A helical minibinder against a TF-B3 domain

A phenylalanine on one strand of the TF-B3 domain-containing protein from Crotalaria pallida offers its ring to the binder, amid tyrosines, aliphatic side chains and charged residues. A 90-residue minibinder meets this site with its second and third helices. All structures and binding effects described here are computed, and none has been measured.

Target sequence: MLGHNCSIDQIVQMANETVFNLPVVDTLEIVNIANKQEYQVPAAFIQNYHNQLGVYWTIHCLDGSVFKFYYLESRGRSNWGRIMFGWKDFQASLRIADGQTVTFKYLGMSRFRVDLPAPVMEEEEEKN

Starting binder: PSAEENRRALRRLNRLADRLLRRAMREIEAAGGDFTFAEAQKVLDRITSRLEREAARRGIPDRVLQAAMRRLVRKVVKLYIRAERERAAR

The predicted pose of the binder on its target:
């Protein structure tokens, strides 16, 4: 294929580079369990970041995909919270295996990145 | 924005979320469907998108939007848990 397709591709690449250039504040590890729909967040992570964590987390992937997690803290427990929704779409799209540990790189303000590639067709025809 | 302005904005978002949630639940019931985990997630995605657009249009601070979204998610979780218990009891 001839050259660059459009400015849209450049904008997407710039956004990806911006996210992956942000300093990593900390990491969060969660083990994927088949058919499990909600996931407890490690208490130590919550203790450190509860003032920054909203209900709505954005998960940035290498291909520019963004997933949304819906997170709730337990009332009356400052160090207990769960990802209630969003994991299934994320797991299916990245084809995360049963028992696989997923490492989320925390970027601050409820933003995370995951360095796992999405199993999505690359644009093979763009080879010059 | 003052504390009173934030309380009014929160009430506005909560009323919108409640209306949209009631509509979604009526639509699911009318279709004869179950309130499954997948349906709950679709409802959340739709309503939170509407809340985001309303907050952006009115200049509502993110903290207020987050409070409204947190309340919505809690309500949806309660509805889902109830539906799951009813399915399990059959």
């Amino acid at each position: 294929m001839l050259g660059h397709n459009c400015s849209i591709d450049q904008i997407v690449q710039m956004a990806n580079e911006t996210v992956f250039n942000l300093p990593v504040v900390d990491t969060l590890e969660i083990v994927n369990i088949a058919n499990k729909q909600e996931y407890q967040v490690p208490a130590a992570f919550i203790q450190n970041y509860h003032n920054q964590l909203g209900v709505y987390w954005t998960i940035h992937c290498l291909d520019g995909s963004v997933f949304k997690f819906y997170y709730l803290e337990s009332r009356g427990r400052s160090n207990w919270g769960r990802i209630m929704f969003g994991w299934k779409d994320f797991q299916a799209s990245l084809r995360i295996a049963d028992g696989q540990t997923v490492t989320f790189k925390y970027l601050g303000m409820s933003r995370f990145r995951v360095d796992l590639p999405a199993p999505v067709m690359e644009e093979e025809e763009e080879k010059n | 924005p003052s504390a009173e302005e934030n309380r009014r904005a929160l009430r506005r978002l909560n009323r919108l979320a409640d209306r949209l949630l009631r509509r979604a639940m009526r639509e699911i019931e009318a279709a004869g469907g179950d309130f499954t985990f997948a349906e709950a997630q679709k409802v959340l995605d739709r309503i939170t998108s509407r809340l985001e657009r309303e907050a952006a249009r009115r200049g509502i601070p993110d903290r207020v939007l987050q409070a409204a979204m947190r309340r919505l998610v809690r309500k949806v979780v309660k509805l889902y848990i109830r539906a799951e218990r009813e399915r399990a009891a059959r």

Each step edits the template, meaning the best design so far, and is judged against it.

The first step is R70Q in helix 3, where Arg70 only grazes the target's Leu53, Gly54, Val55 and Leu72. The predicted verdict is weaker binding, so the template stands. Gln70 rests against target Val55, and the contacts do not explain the loss.

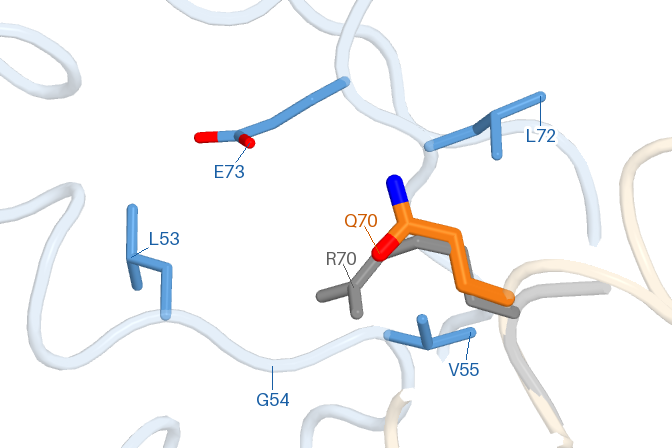
R70Q near target Val55 and Leu72, with the old side chain gray, the new one orange and target residues blue. Throughout, dashed lines are the polar contacts of just the one model drawn; the text goes by what most predictions agree on, which may be fewer bonds.

I81K replaces a helix 3 isoleucine that has no lasting contact with the target. The variant is predicted to bind more tightly and becomes the template. Lys81 forms a salt bridge with target Glu38, so the gain probably comes from giving that loop carboxylate a partner.

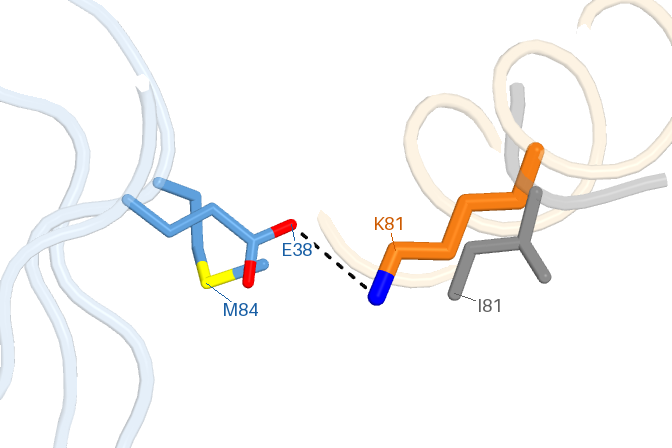
I81K with target Glu38 and Met84.

V73D/R74L alters neighbors in helix 3. Val73 lies against the target's Val55, Tyr70 and Leu72, while Arg74 touches Leu72 and Arg75 and hydrogen-bonds to the Glu73 backbone. The pair greatly hinders predicted binding and is dropped. No reliable complex emerges. Burying a carboxylate among hydrophobic groups is a plausible cause, though the edits are not separated.

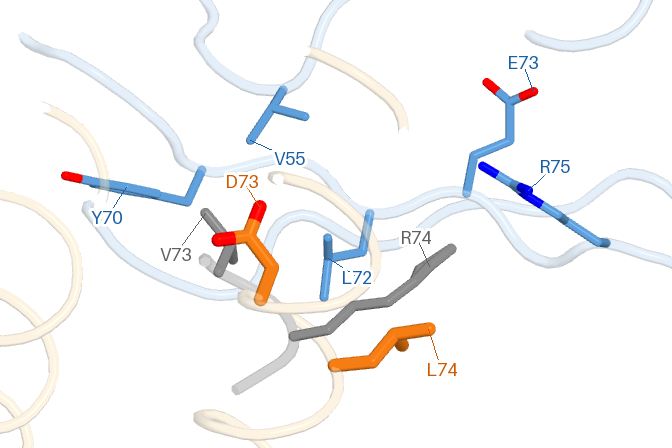
V73D/R74L with target Val55, Tyr70, Leu72 and Arg75.

D45E/Y80F changes Asp45 in helix 2, which hydrogen-bonds to target Tyr70, and Tyr80 in helix 3, which brushes target Gln37. The modelled grip is looser, and neither edit is kept. Phe80 still brushes Gln37, but Glu45 loses the hydrogen bond, perhaps because its extra methylene misplaces the carboxylate.

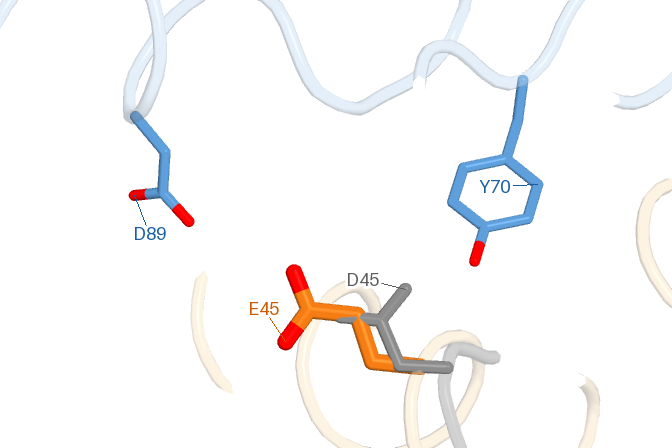
D45E with target Tyr70 and Asp89.

F37T/Q41V acts on helix 2. Phe37 leans on the target's Gln37 and Phe85, and Gln41 touches Phe85 and hydrogen-bonds to Asp89. The computed verdict is a large improvement, and both edits enter the template. Thr37 keeps both neighbors, Val41 makes only faint contact, and the binder's Val76 and Tyr80 now reach Phe85. Smaller side chains may let helix 3 settle around that ring, outweighing a few contacts lost elsewhere.

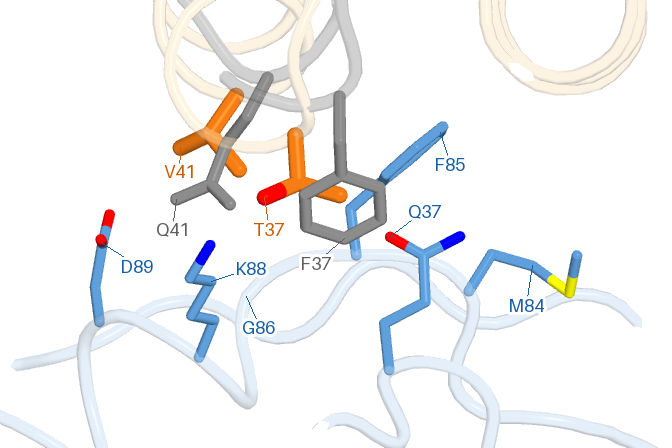
F37T/Q41V with target Gln37, Phe85 and Asp89.

T37E/V41S revisits Thr37, against target Gln37 and Phe85, and Val41, loosely beside Phe85. The variant is expected to bind much like the template, which is retained. Glu37 keeps threonine's contacts and adds target Lys88, while Ser41 remains peripheral. This edge seems to tolerate polar groups.

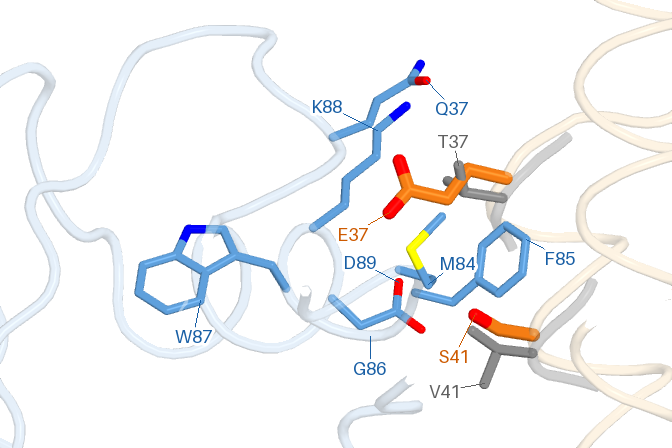
T37E/V41S with target Gln37, Phe85 and Lys88.

R12F/T37E/R70Q combines Arg12 in helix 1, which has no stable target contact, with Thr37, beside target Gln37 and Phe85, and Arg70, now on target Val55. The set is binding-neutral in the prediction and is not adopted. Phe12 stays unengaged. Glu37 hydrogen-bonds to the target backbone at Gly86, Gln70 does so at Tyr71 and Glu73, and the binder's Asp45 pairs with target Lys68. These bonds may only repay the cost of displacing water.

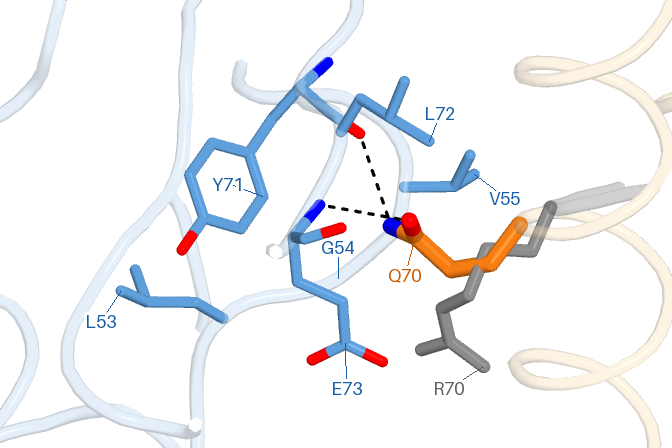
R70Q with target Val55, Tyr71, Leu72 and Glu73.

V73M/V76R/K81H changes helix 3 residues that meet the target's Leu72, Phe85 and Glu38, respectively. The predicted grip is far looser, and the variant is discarded. Its placement on the target is uncertain. A bulky charge beside Phe85 and removal of the salt-bridging lysine are both possible causes.

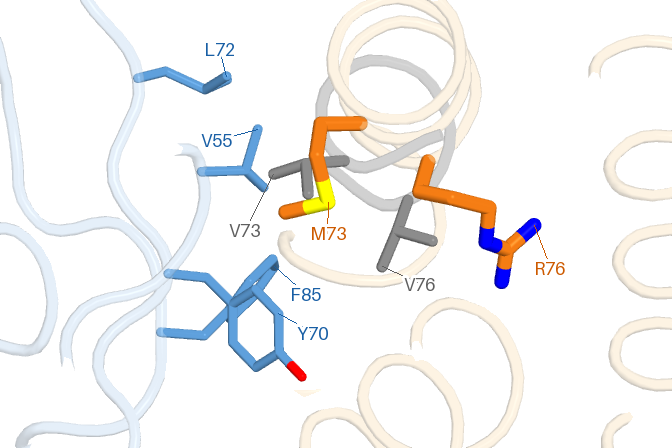
V73M/V76R laid onto the earlier design's pose, with target Val55, Tyr70, Leu72 and Phe85.

L44M/Y80L/K81H replaces Leu44 in helix 2, against target Tyr70 and Phe85, along with Tyr80, on Phe85, and Lys81, paired with target Glu38. The computed verdict is weaker binding, leaving the template unchanged. Met44 and Leu80 keep their partners, but the binder's Ala40 and Val76 leave Phe85. His81, shorter than lysine and mostly uncharged, hardly reaches Glu38. Either loss could contribute.

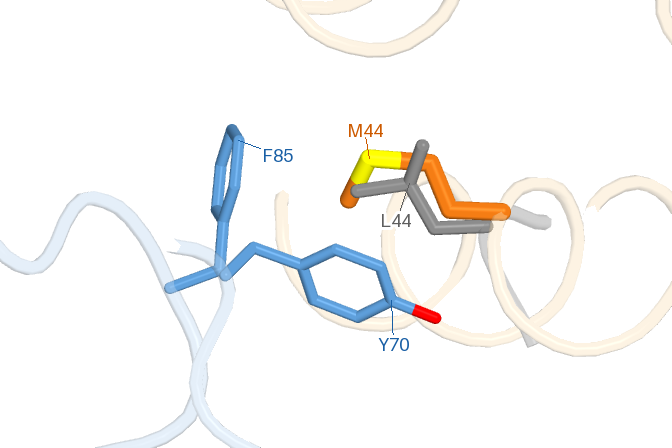
L44M with target Tyr70 and Phe85.

R74I removes an arginine that touches target Leu72 and sits near the like charge of target Arg75. The variant is predicted to bind about as well as the template and is not kept. Ile74 preserves the Leu72 contact, while the binder's Arg70 slips off target Val55. Any relief of repulsion appears small or offset.

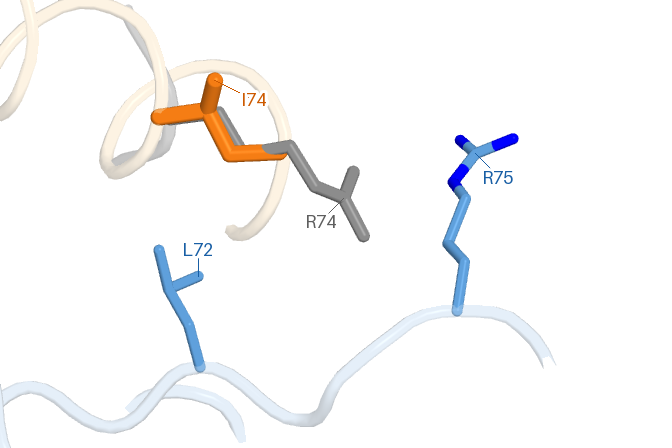
R74I with target Leu72 and Arg75.

V73Y enlarges a valine whose only steady partner is now target Leu72. The edit hinders modelled binding and is dropped. Tyr73 spreads across the target's Val55, Tyr70, Tyr71, Leu72, Met84 and Phe85 and makes backbone hydrogen bonds, but the binder's Arg74 loses Leu72 and Val76 loses Phe85. The ring may wedge its neighbors away.

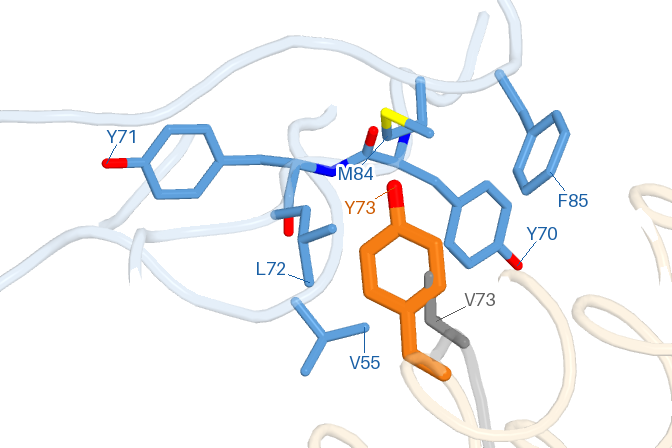
V73Y with target Val55, Tyr70, Leu72, Met84 and Phe85.

T37E/R70Q/V73L changes Thr37, beside target Gln37 and Phe85, Arg70, on target Val55, and Val73, on target Leu72. The predicted grip is tighter, and all three edits join the template. Leu73 reaches the target's Val55, Tyr70, Tyr71, Leu72 and Phe85. The backbone hydrogen bonds of Glu37 and Gln70 return, as does the Asp45 salt bridge. Since T37E/R70Q was neutral alongside R12F, better hydrophobic filling by leucine is the likely difference, although V73L is not tested alone.

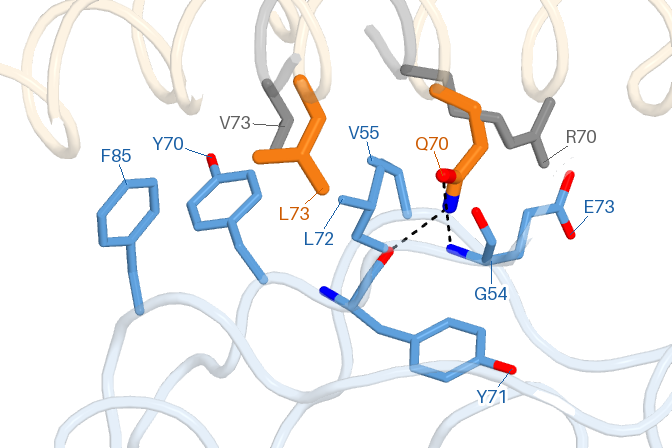
V73L/R70Q with target Val55, Tyr70, Tyr71, Leu72, Glu73 and Phe85.

D45N removes the charge from an aspartate that pairs with target Lys68 and hydrogen-bonds to target Tyr70. The predicted verdict is steady binding, and Asp45 stays. Asn45 hydrogen-bonds to both partners, suggesting that length and bonding geometry matter more here than charge.

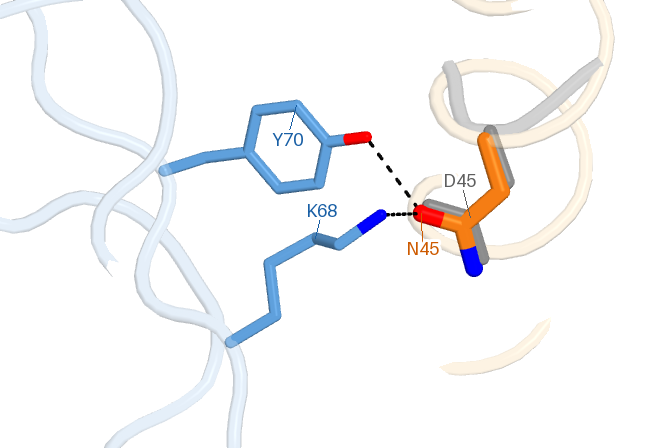
D45N with target Lys68 and Tyr70.

E37F/Q70Y puts rings in place of Glu37, bonded to the target backbone at Gly86, and Gln70, bonded to it at Tyr71 and Glu73. The variant is expected to bind far more loosely and is discarded. Phe37 touches the target's Gln37, Phe85 and Lys88, while Tyr70 of the binder bonds instead to the Leu53 and Gly54 backbone. The original bonds vanish, and added bulk may also spoil the fit.

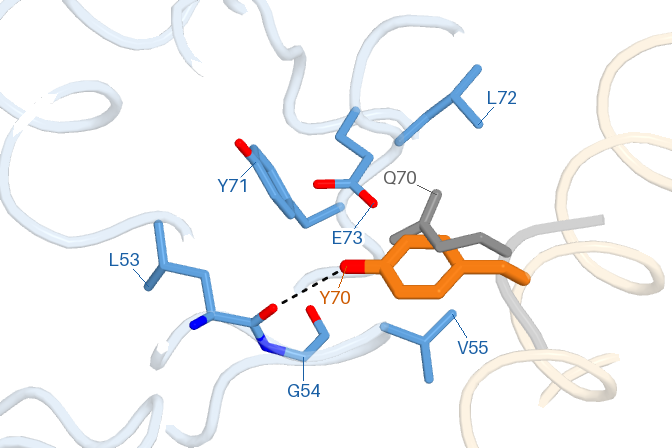
Q70Y with target Leu53, Gly54, Val55, Tyr71 and Glu73.

L73W/R74K replaces Leu73, nestled among target Val55, Tyr70, Leu72 and Phe85, and Arg74, against target Leu72 and Arg75. The pair hinders predicted binding and is not adopted. Trp73 makes broad contact, but Lys74 only skims Leu72, and the binder's Ala40 and Leu44 part from Phe85. The large indole probably displaces helix 2.

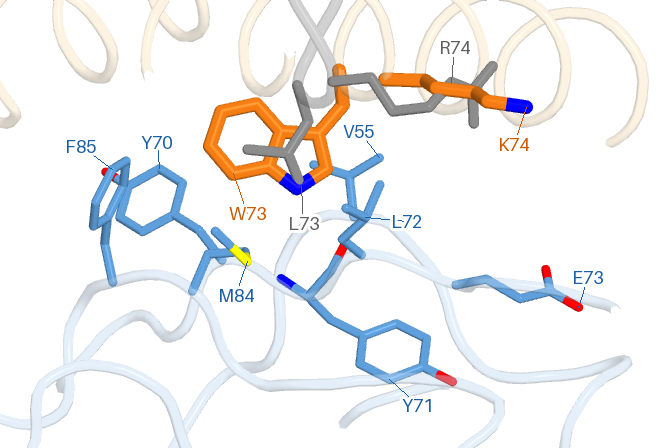
L73W/R74K with target Val55, Tyr70, Leu72, Met84 and Phe85.

E52N/L73G/R74K changes the same two residues together with Glu52 in helix 2, which lies against target Tyr56 and hydrogen-bonds to it. The computed grip is far looser, so the template stands. Asn52 loses Tyr56, and Gly73 and Lys74 scarcely meet the target. Glycine presumably leaves a cavity and weakens the helix, though its share of the loss is unknown.

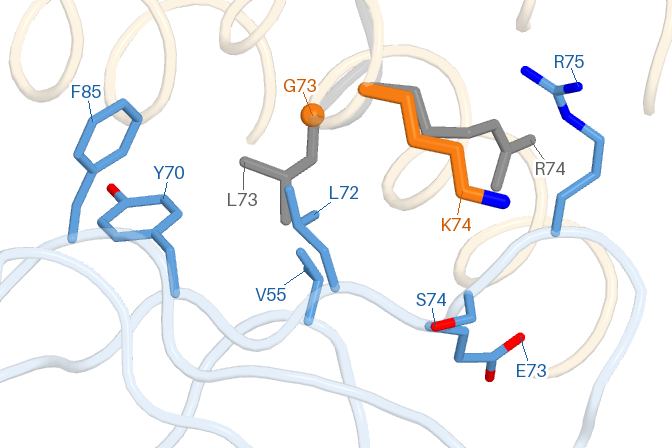
L73G/R74K with target Val55, Tyr70, Leu72, Arg75 and Phe85.

A40I/L73Y/K81R enlarges Ala40 in helix 2, on target Phe85, Leu73, in the hydrophobic patch beside it, and Lys81, paired with target Glu38. The predicted verdict is much weaker binding, and the edits are dropped. Ile40 still touches Phe85, Arg81 keeps the salt bridge and Tyr73 covers the patch, but the binder's Val41 loses Phe85. Crowding around that ring is a reasonable inference.

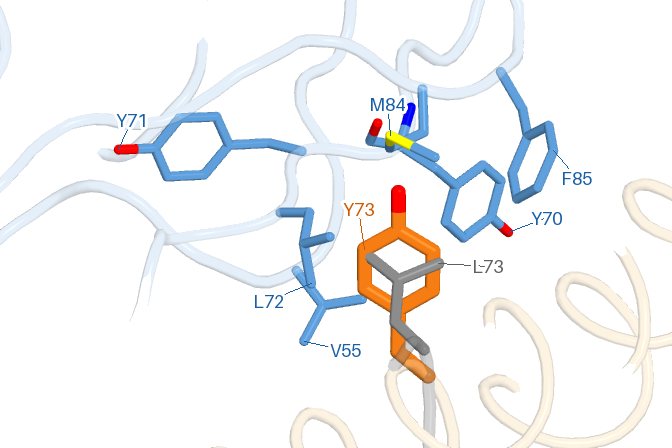
L73Y with target Val55, Tyr70, Leu72, Met84 and Phe85.

The best design overall is the template produced by T37E/R70Q/V73L. It differs from the start by F37E/Q41V/R70Q/V73L/I81K and is predicted to bind far better, with a confidently modelled interface.

Final binder: PSAEENRRALRRLNRLADRLLRRAMREIEAAGGDFTEAEAVKVLDRITSRLEREAARRGIPDRVLQAAMQRLLRKVVKLYKRAERERAAR

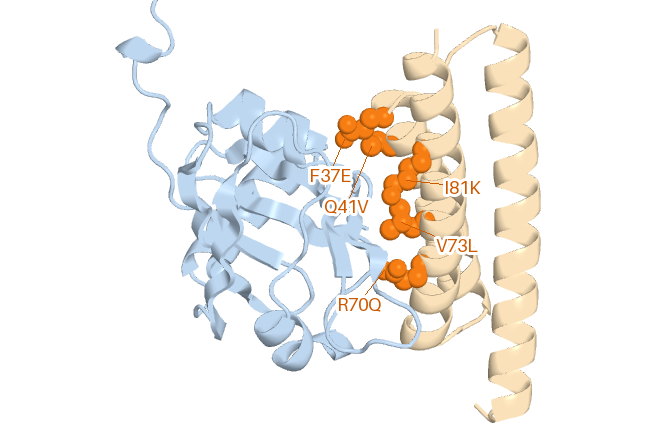
The whole final complex, with the target pale blue, the binder pale orange and side chains that differ from the start as orange spheres.

The predictions favor a binder that encloses target Phe85 without crowding it, using Ala40, Val41, Leu44, Val77 and Tyr80. Binder position 73, facing the target's Val55, Tyr70 and Leu72, does best with a medium aliphatic side chain such as leucine. Variants with an aromatic ring, aspartate or glycine there all fare worse, as does the one with methionine, although most carry other edits too.

Around this center, the predictions favor lysine at binder position 81 to pair with target Glu38, and aspartate or asparagine at 45 for target Lys68 and Tyr70. Position 37 suits threonine or glutamate over phenylalanine. Glutamine at 70 can bond to the target backbone, but belongs to an improved design only in company with Leu73. Glu52 is worth keeping beside target Tyr56, while position 74 accepts arginine or isoleucine. Above all, the predictions disfavor bulk that gains contacts for one side chain while pushing its neighbors off Phe85.